Interviewer: This site mixes exposed hydrophobic side chains with acidic and basic ones, so a binder must cover greasy surface without stranding a charge. The target is a zinc finger DksA/TraR C4-type domain-containing protein from Actinomycetota, and the binder is a nanobody, numbered sequentially along its chain.

The target sequence: MLDEATLSRLRSALEEQRENLRKEISEHGADPDSDEVQLDIERGFSDSAHSTAERSRLLSVVRALRSNLRDVERALAKIQLGTYGTCESCGRPISVERLEAIPWALLCIDCKRKGMAR

The starting nanobody: QVQLVESGGGLVQAGGSLRLSCAASGFTTGNDAYAWFRRAPGKEREFVAYIINFGSLTEYTDSVKGRFTISRDHAKNTVSLQMNSLRPEDTAVYYCAKDVRPSDFIDQYWGQGTRVTVSA

Modelled complex:
């Protein structure tokens, strides 16, 4: 169970991370509220001689940023619901140490490492 | 895109030490998260150690706590596993992995592994 002071710090860290991710997505020419990332990137590269590999790398960057943003928004939603800090896979608590390093963590370390082992 | 190459495996007597290294290349995004796994003969891969955000969090399986240390050198772009007080049951192929999505169960990239043999 997280105490109120710890929860408040983690909420603030999540809100800061959300803003940082939204800014970074925008700096790559994508709309943080849209799934149209390929259109924005293709407008930037549509008439260039750049390789397919360079365009594919940029798309991968934006997709990773959006995936992280969705995790952060999910974590914030869990704070509103009162379920923040519980593992989505097993329901057990996520350690405070893990949450302080990864405020948007959705899985406890046991479930995380089982998924990686597969 | 991402390539991981492990090195440092070999034969060592029980009680000895070995340092594994994993050279990473080609990666450009995401949290800086890596893991070591191992696979003993006839067994499935098992988790050994995890590092994220250049050491701000490290996590270990219980059997290696106090003996193994995972570390990250961002200047050389390597991940290392210092293994002390080695036991015969540590004998395995050790794999480096890049964890692309630390928050959740995920995609990851694997190296080809390095063999560690610990003799009694």
């Amino acid at each position: 169970m997280l105490d109120e002071a710890t929860l408040s710090r983690l909420r603030s860290a999540l809100e800061e991370q959300r803003e940082n991710l939204r800014k970074e997505i925008s700096e790559h020419g994508a709309d943080p509220d849209s799934d149209e990332v390929q259109l924005d990137i293709e407008r930037g590269f549509s008439d260039s001689a750049h390789s397919t590999a360079e365009r594919s790398r940029l798309l991968s960057v934006v997709r990773a940023l959006r995936s992280n943003l969705r995790d952060v928004e999910r974590a914030l939603a869990k704070i509103q619901l009162g379920t923040y800090g519980t593992c989505e896979s097993c329901g057990r608590p996520i350690s405070v140490e893990r949450l302080e390093a990864i405020p948007w963590a959705l899985l406890c370390i046991d479930c995380k490492r089982k998924g990686m082992a597969r | 895109q991402v390539q991981l190459v492990e090195s440092g495996g070999g034969l060592v007597q029980a009680g000895g030490s070995l340092r594994l290294s994993c050279a990473a290349s080609g990666f450009t995004t995401g949290n800086d998260a890596y893991a070591w796994f191992r696979r003993a003969p006839g067994k499935e891969r098992e988790f050994v150690a995890y590092i994220i955000n250049f050491g701000s969090l490290t996590e270990y399986t219980d059997s290696v706590k106090g003996r193994f240390t995972i570390s990250r050198d961002h200047a050389k772009n390597t991940v290392s596993l210092q293994m002390n007080s080695l036991r015969p049951e540590d004998t395995a192929v050790y794999y480096c992995a890049k964890d692309v999505r630390p928050s959740d169960f995920i995609d990851q990239y694997w190296g080809q592994g390095t063999r560690v043999t610990v003799s009694a």

How certain is any of this?

Designer: Structures and binding outcomes alike are computed, not measured, and may be mistaken.

Interviewer: The first step puts isoleucine in place of the binder's Ala35 and glutamate in place of Asp99. True or false: the variant and the start bind about equally?

Designer: False; predicted binding is worse. Ala35, in CDR1, grazes target Met116, while Asp99, in CDR3, rests against that methionine and forms a salt bridge with target Lys112. The larger replacements may crowd this spot, but the variant has no reliable pose, and neither mutation can be blamed alone.

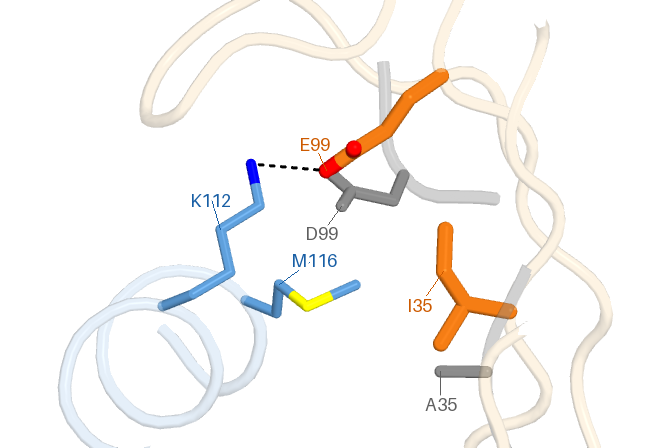
Isoleucine in place of Ala35 and glutamate in place of Asp99, with old side chains gray, new ones orange, and target Lys112 and Met116 blue. The close-ups each come from a single predicted structure, whose polar contacts are dashed; some don't hold up in repeat predictions, and the text doesn't count them.

Interviewer: With glutamine in place of Asp99 and tyrosine in place of Phe105, would the nanobody lose grip?

Designer: Yes, its grip is expected to loosen, and its placement becomes uncertain. Neutral glutamine cannot keep the salt bridge to target Lys112. That may be the cost, but Phe105, which lies against target Leu107 and Gly115 from CDR3, changes too.

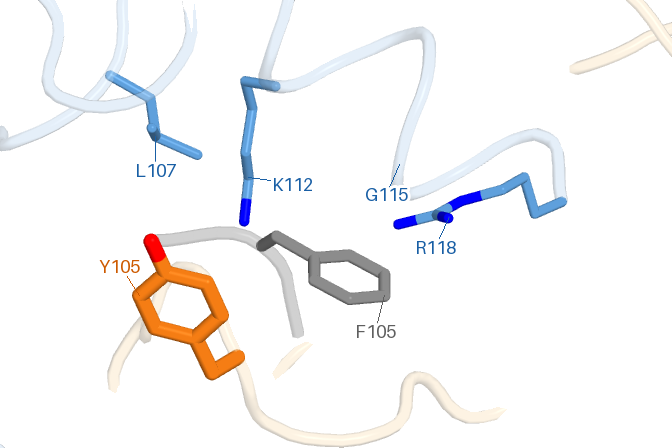
Tyrosine in place of Phe105, laid onto the earlier pose, with target Leu107, Lys112, Gly115 and Arg118.

Interviewer: Valine in place of Ala35, alone, makes a better binder. Agree or disagree?

Designer: Disagree; it is predicted to bind worse. No dependable pose emerges, but as with isoleucine, I suspect a branched side chain is too bulky where alanine just reaches target Met116.

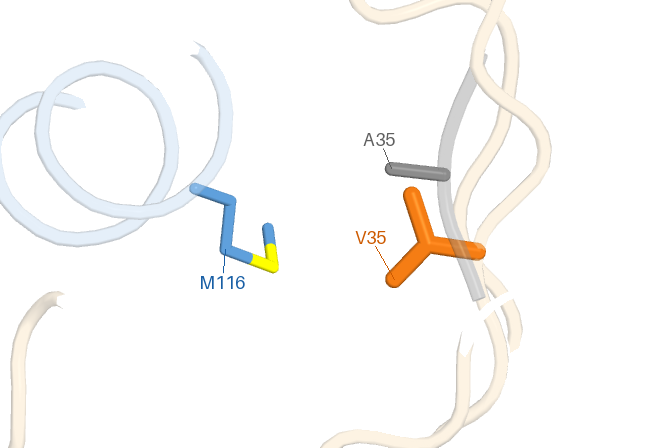
Valine in place of Ala35, with target Met116.

Interviewer: Rank serine in place of Pro102 against the start. Which binds more strongly?

Designer: The start, by prediction, so it remains the working design. This CDR3 proline's backbone hydrogen-bonds to target Arg98, and the serine variant cannot be placed with confidence. Proline's ring restricts the backbone and may hold the loop in shape.

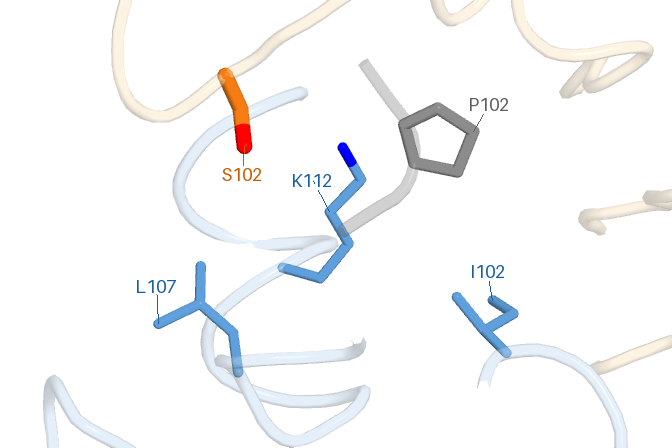
Serine in place of Pro102, laid onto the earlier pose, with target Ile102, Leu107 and Lys112.

Interviewer: Does tyrosine in place of Phe105, by itself, make the binder stick better?

Designer: Yes, predicted binding improves, and this becomes the working design. The ring still meets target Leu107 and Gly115, so local contacts don't explain the gain. In CDR1, Phe27 picks up target Ser60, Val61 and Ala64, while binder Thr29 leaves that valine. The result also points to Gln99 as the liability in the earlier pair.

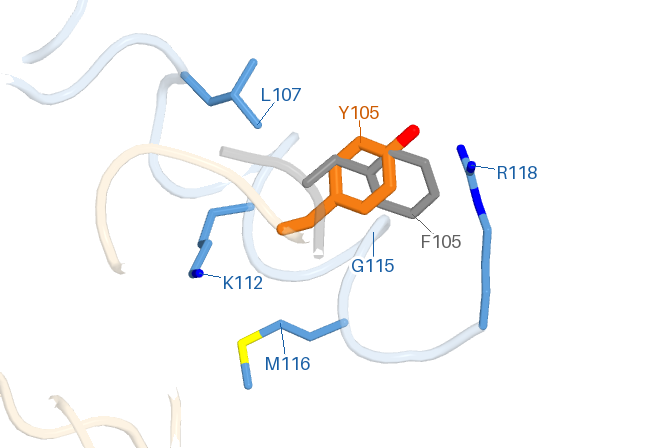
Tyrosine in place of Phe105, with target Leu107, Gly115 and Met116.

Interviewer: Threonine in place of Val100 binds about as well as the working design. True or false?

Designer: False; computed binding is worse, with no trustworthy pose. Val100, in CDR3, sits against target Ala64, and its backbone hydrogen-bonds to target Asn68. Threonine has a similar shape, so its hydroxyl probably suits that nonpolar contact less well than a methyl.

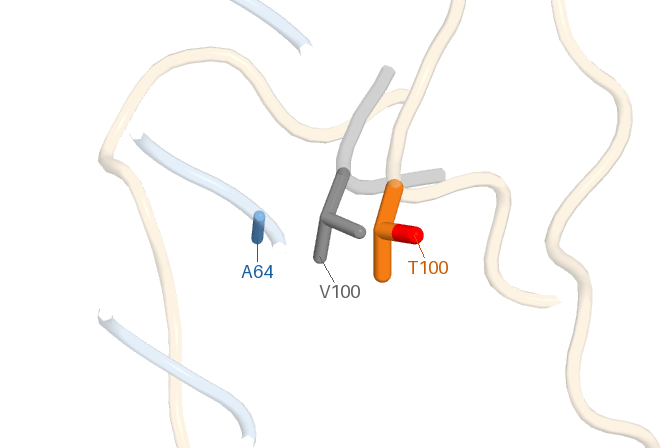
Threonine in place of Val100, with target Ala64.

Interviewer: Would serine in place of Arg101 loosen the grip?

Designer: Yes, the modelled grip loosens. This CDR3 arginine leans on target Ser67 and forms a salt bridge with target Asp71. Serine keeps only the backbone hydrogen bond to target Lys112, and binder Phe27 loses its packing too. Reach and positive charge both seem useful here.

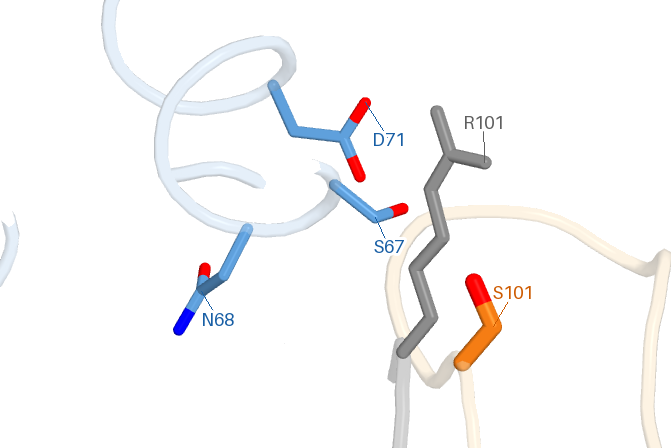
Serine in place of Arg101, with target Ser67, Asn68 and Asp71.

Interviewer: Serine in place of Gly30, with asparagine in place of Asp104, beats the working design. Agree or disagree?

Designer: Agree; predicted binding is better, and both mutations carry forward. In CDR1, Ser30 hydrogen-bonds to target Glu24, where glycine has no lasting contact. In CDR3, Asp104 holds a negative charge near target Asp71, whereas asparagine nestles against it and forms a hydrogen bond, plausibly relieving repulsion. Binder Asp107 also gains a salt bridge with target Arg63, though binder Phe27 leaves target Ala64. The credit cannot be divided between the mutations.

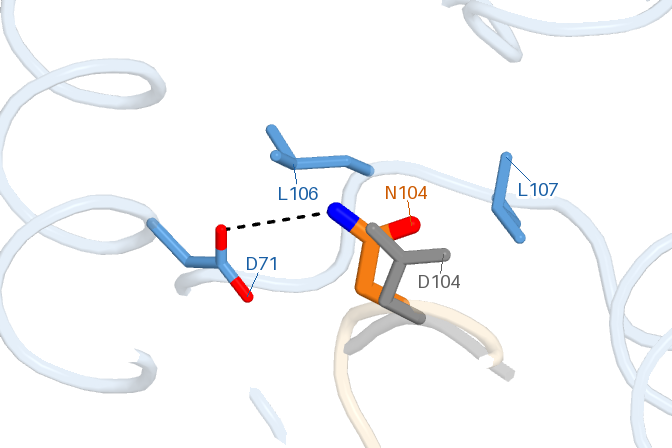
Asparagine in place of Asp104, with target Asp71, Leu106 and Leu107.

Interviewer: Which binds more strongly, the working design or glycine in place of Pro102?

Designer: The working design, by a wide predicted margin. Proline contacts target Ile102 and keeps its backbone bond to target Arg98; glycine merely brushes target Ile102 and Lys112. Binder Asn104 gains contacts, but binder Val100 loses its bond to target Asn68, and binder Glu59 its salt bridge to target Arg113. A more flexible loop may be settling differently.

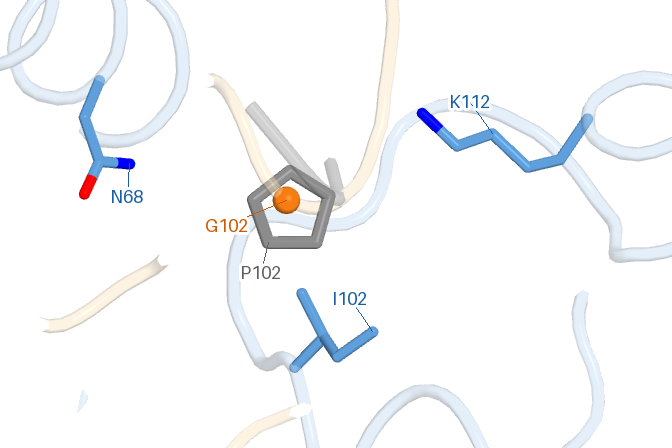
Glycine in place of Pro102, with target Asn68, Ile102 and Lys112.

Interviewer: Do glutamate in place of Arg101 and arginine in place of Asn104 help the binder stick?

Designer: No, predicted binding is far worse, and no credible pose remains. Both original residues engage target Asp71. Glutamate would likely repel it, and arginine may not fit asparagine's space, though the two effects are not separated.

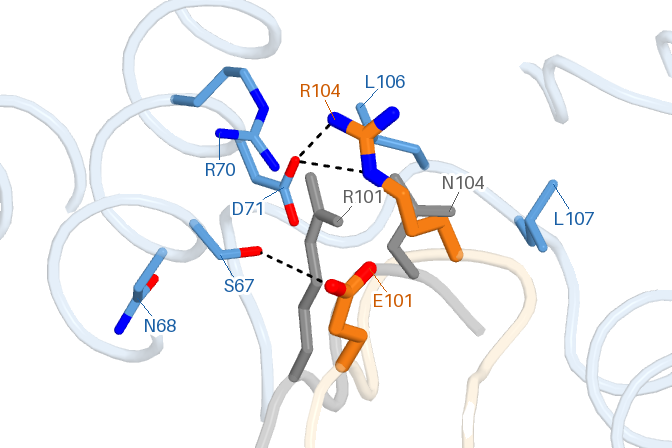
Glutamate in place of Arg101 and arginine in place of Asn104, with target Ser67, Arg70, Asp71 and Leu106.

Interviewer: Asparagine in place of Ile106 leaves binding about equal. True or false?

Designer: False; it is predicted to bind far better and becomes the working design. Neither residue at this CDR3 position touches the target consistently. Elsewhere, binder Phe27 gains packing with target Arg57, and binder Asp99 with target Met116, while binder Gln108 loses its bond to that methionine's backbone. These shifts hardly explain so large a gain; perhaps a polar residue favors the loop's bound shape.

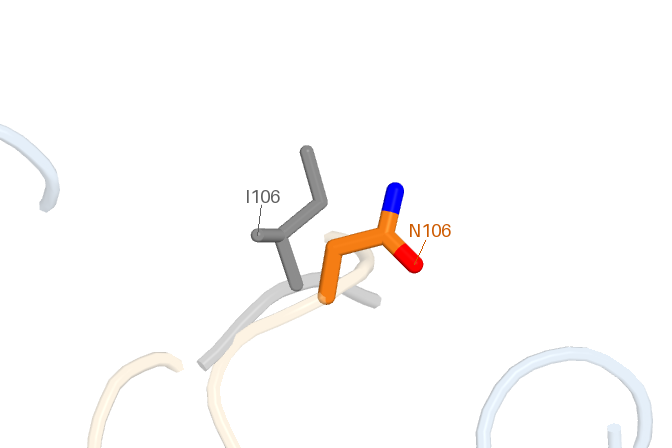
Asparagine in place of Ile106, with no target residue close enough to draw.

Interviewer: Would the binder lose grip with glutamine in place of Pro102?

Designer: Yes, a great deal, according to the prediction. Glutamine keeps proline's contacts with target Arg98 and Ile102, and its loop neighbors gain packing. But in CDR1, Phe27 loses target Arg57 and Ser60, and Asn31 loses its bond to target Gln17. Proline's rigidity may help seat the wider interface.

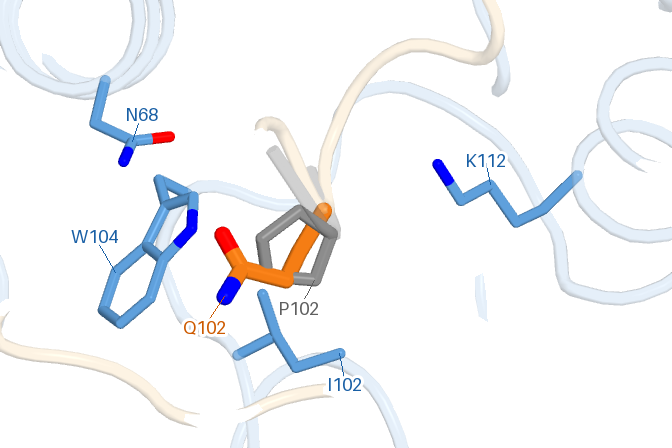
Glutamine in place of Pro102, with target Asn68, Ile102, Trp104 and Lys112.

Interviewer: Tyrosine in place of Asn31, with tryptophan in place of Asn104, gives a better binder. Agree or disagree?

Designer: Disagree; modelled binding is worse. Tyr31 still touches target Trp104 but gives up target Gln17 and Asn68. The binder's new tryptophan keeps the backbone bond to target Lys112 and trades target Asp71 for Glu88, Leu106 and Leu107. Binder Phe27 and Thr29 also lose packing. Aromatic bulk apparently fails to repay the lost hydrogen bonds, though either mutation could be responsible.

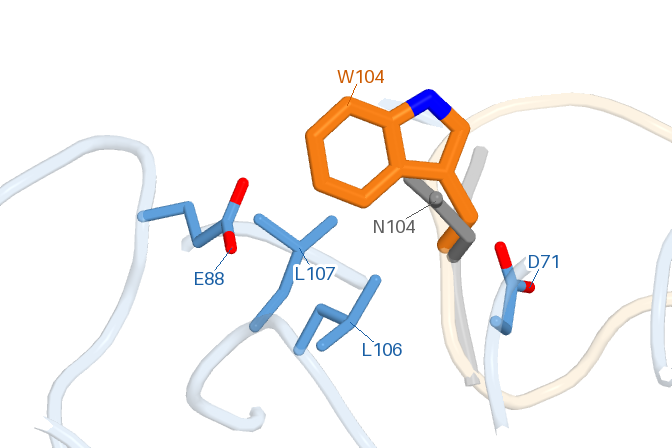
Tryptophan in place of Asn104, with target Asp71, Glu88, Leu106 and Leu107.

Interviewer: How does glycine in place of Tyr105 rank against the working design?

Designer: They look equivalent in predicted binding, and tyrosine stays. Glycine loses the hydrogen bond to target Ser89 and the packing against target Ser89, Leu107 and Gly115. Binder Phe27 and Tyr109 each lose a contact too. A new backbone bond to target Lys112, and binder Asn104 meeting target Leu106, may compensate. The ring seems dispensable in this design.

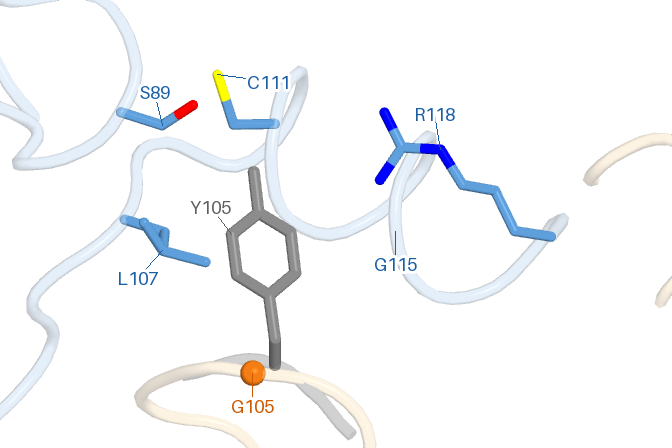
Glycine in place of Tyr105, with target Ser89, Leu107 and Gly115.

Interviewer: Does threonine in place of Asn31 make it stick better?

Designer: No, expected binding is worse. Asparagine hydrogen-bonds to target Gln17 and fits against target Asn68 and Trp104. Threonine only skims that tryptophan, and binder Phe27 loses target Arg57. Polarity alone seems insufficient without the amide's reach.

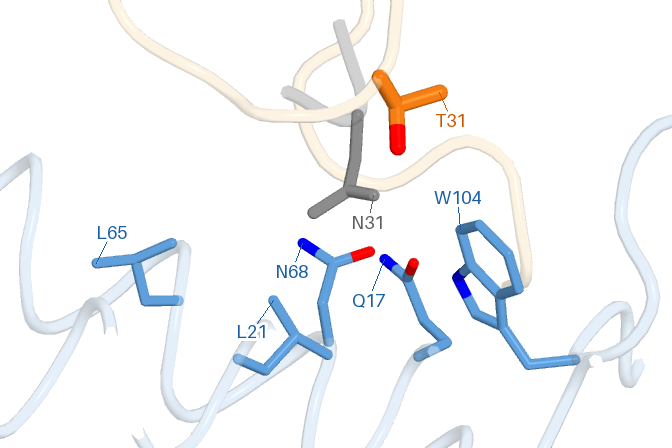
Threonine in place of Asn31, with target Gln17, Asn68 and Trp104.

Interviewer: Arginine in place of Pro102 matches the working design. True or false?

Designer: False; predicted binding is far worse. Arginine still touches target Ile102 and adds hydrogen bonds with target Ala101 and Trp104, but drops the bond to target Arg98. Binder Arg101 acquires target Glu24, Ala64 and Leu65, while binder Thr29 and Asn31 lose contacts. Again, the loop may rearrange without proline.

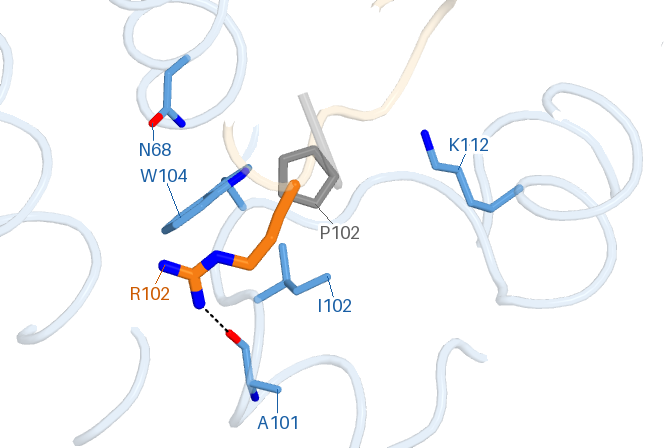
Arginine in place of Pro102, with target Ala101, Ile102 and Trp104.

Interviewer: Which design is best overall?

Designer: The one carrying Ser30, Asn104, Tyr105 and Asn106. It is predicted to bind far better than the start, with a confidently modelled interface.

Its sequence: QVQLVESGGGLVQAGGSLRLSCAASGFTTSNDAYAWFRRAPGKEREFVAYIINFGSLTEYTDSVKGRFTISRDHAKNTVSLQMNSLRPEDTAVYYCAKDVRPSNYNDQYWGQGTRVTVSA

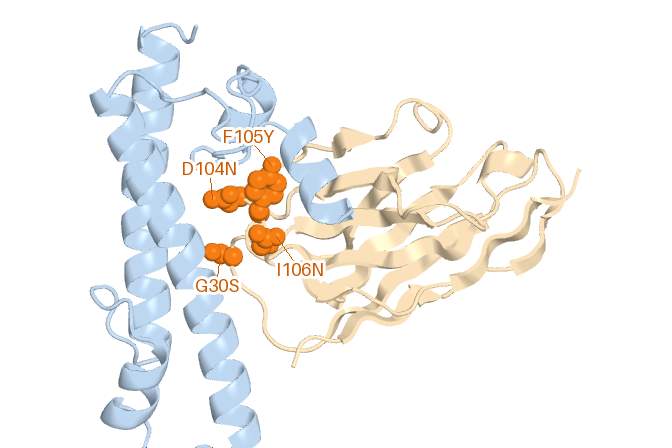
The whole final complex, with the target pale blue, the binder pale orange, and side chains that differ from the start as orange spheres.

Interviewer: What does this target want from a binder?

Designer: The predictions favor an interface built around CDR3: aspartate at 99 for target Lys112, nonpolar valine at 100 for target Ala64, and rigid proline at 102. Target Asp71 is met by the binder's positive Arg101 and neutral hydrogen-bonding Ser103 and Asn104. Binder position 106 favors asparagine over isoleucine despite lacking steady contact, while at 105 tyrosine beats phenylalanine but glycine can match tyrosine.

In CDR1, they favor a small alanine at 35 and an amide at 31 for target Gln17, with Phe27 lying along a target helix. Binder Ser30 reaches target Glu24, although it is supported only jointly with Asn104. They disfavor branching at 35, probably acidic groups facing target Asp71, and every tested replacement of the binder's Pro102, even those that add contacts.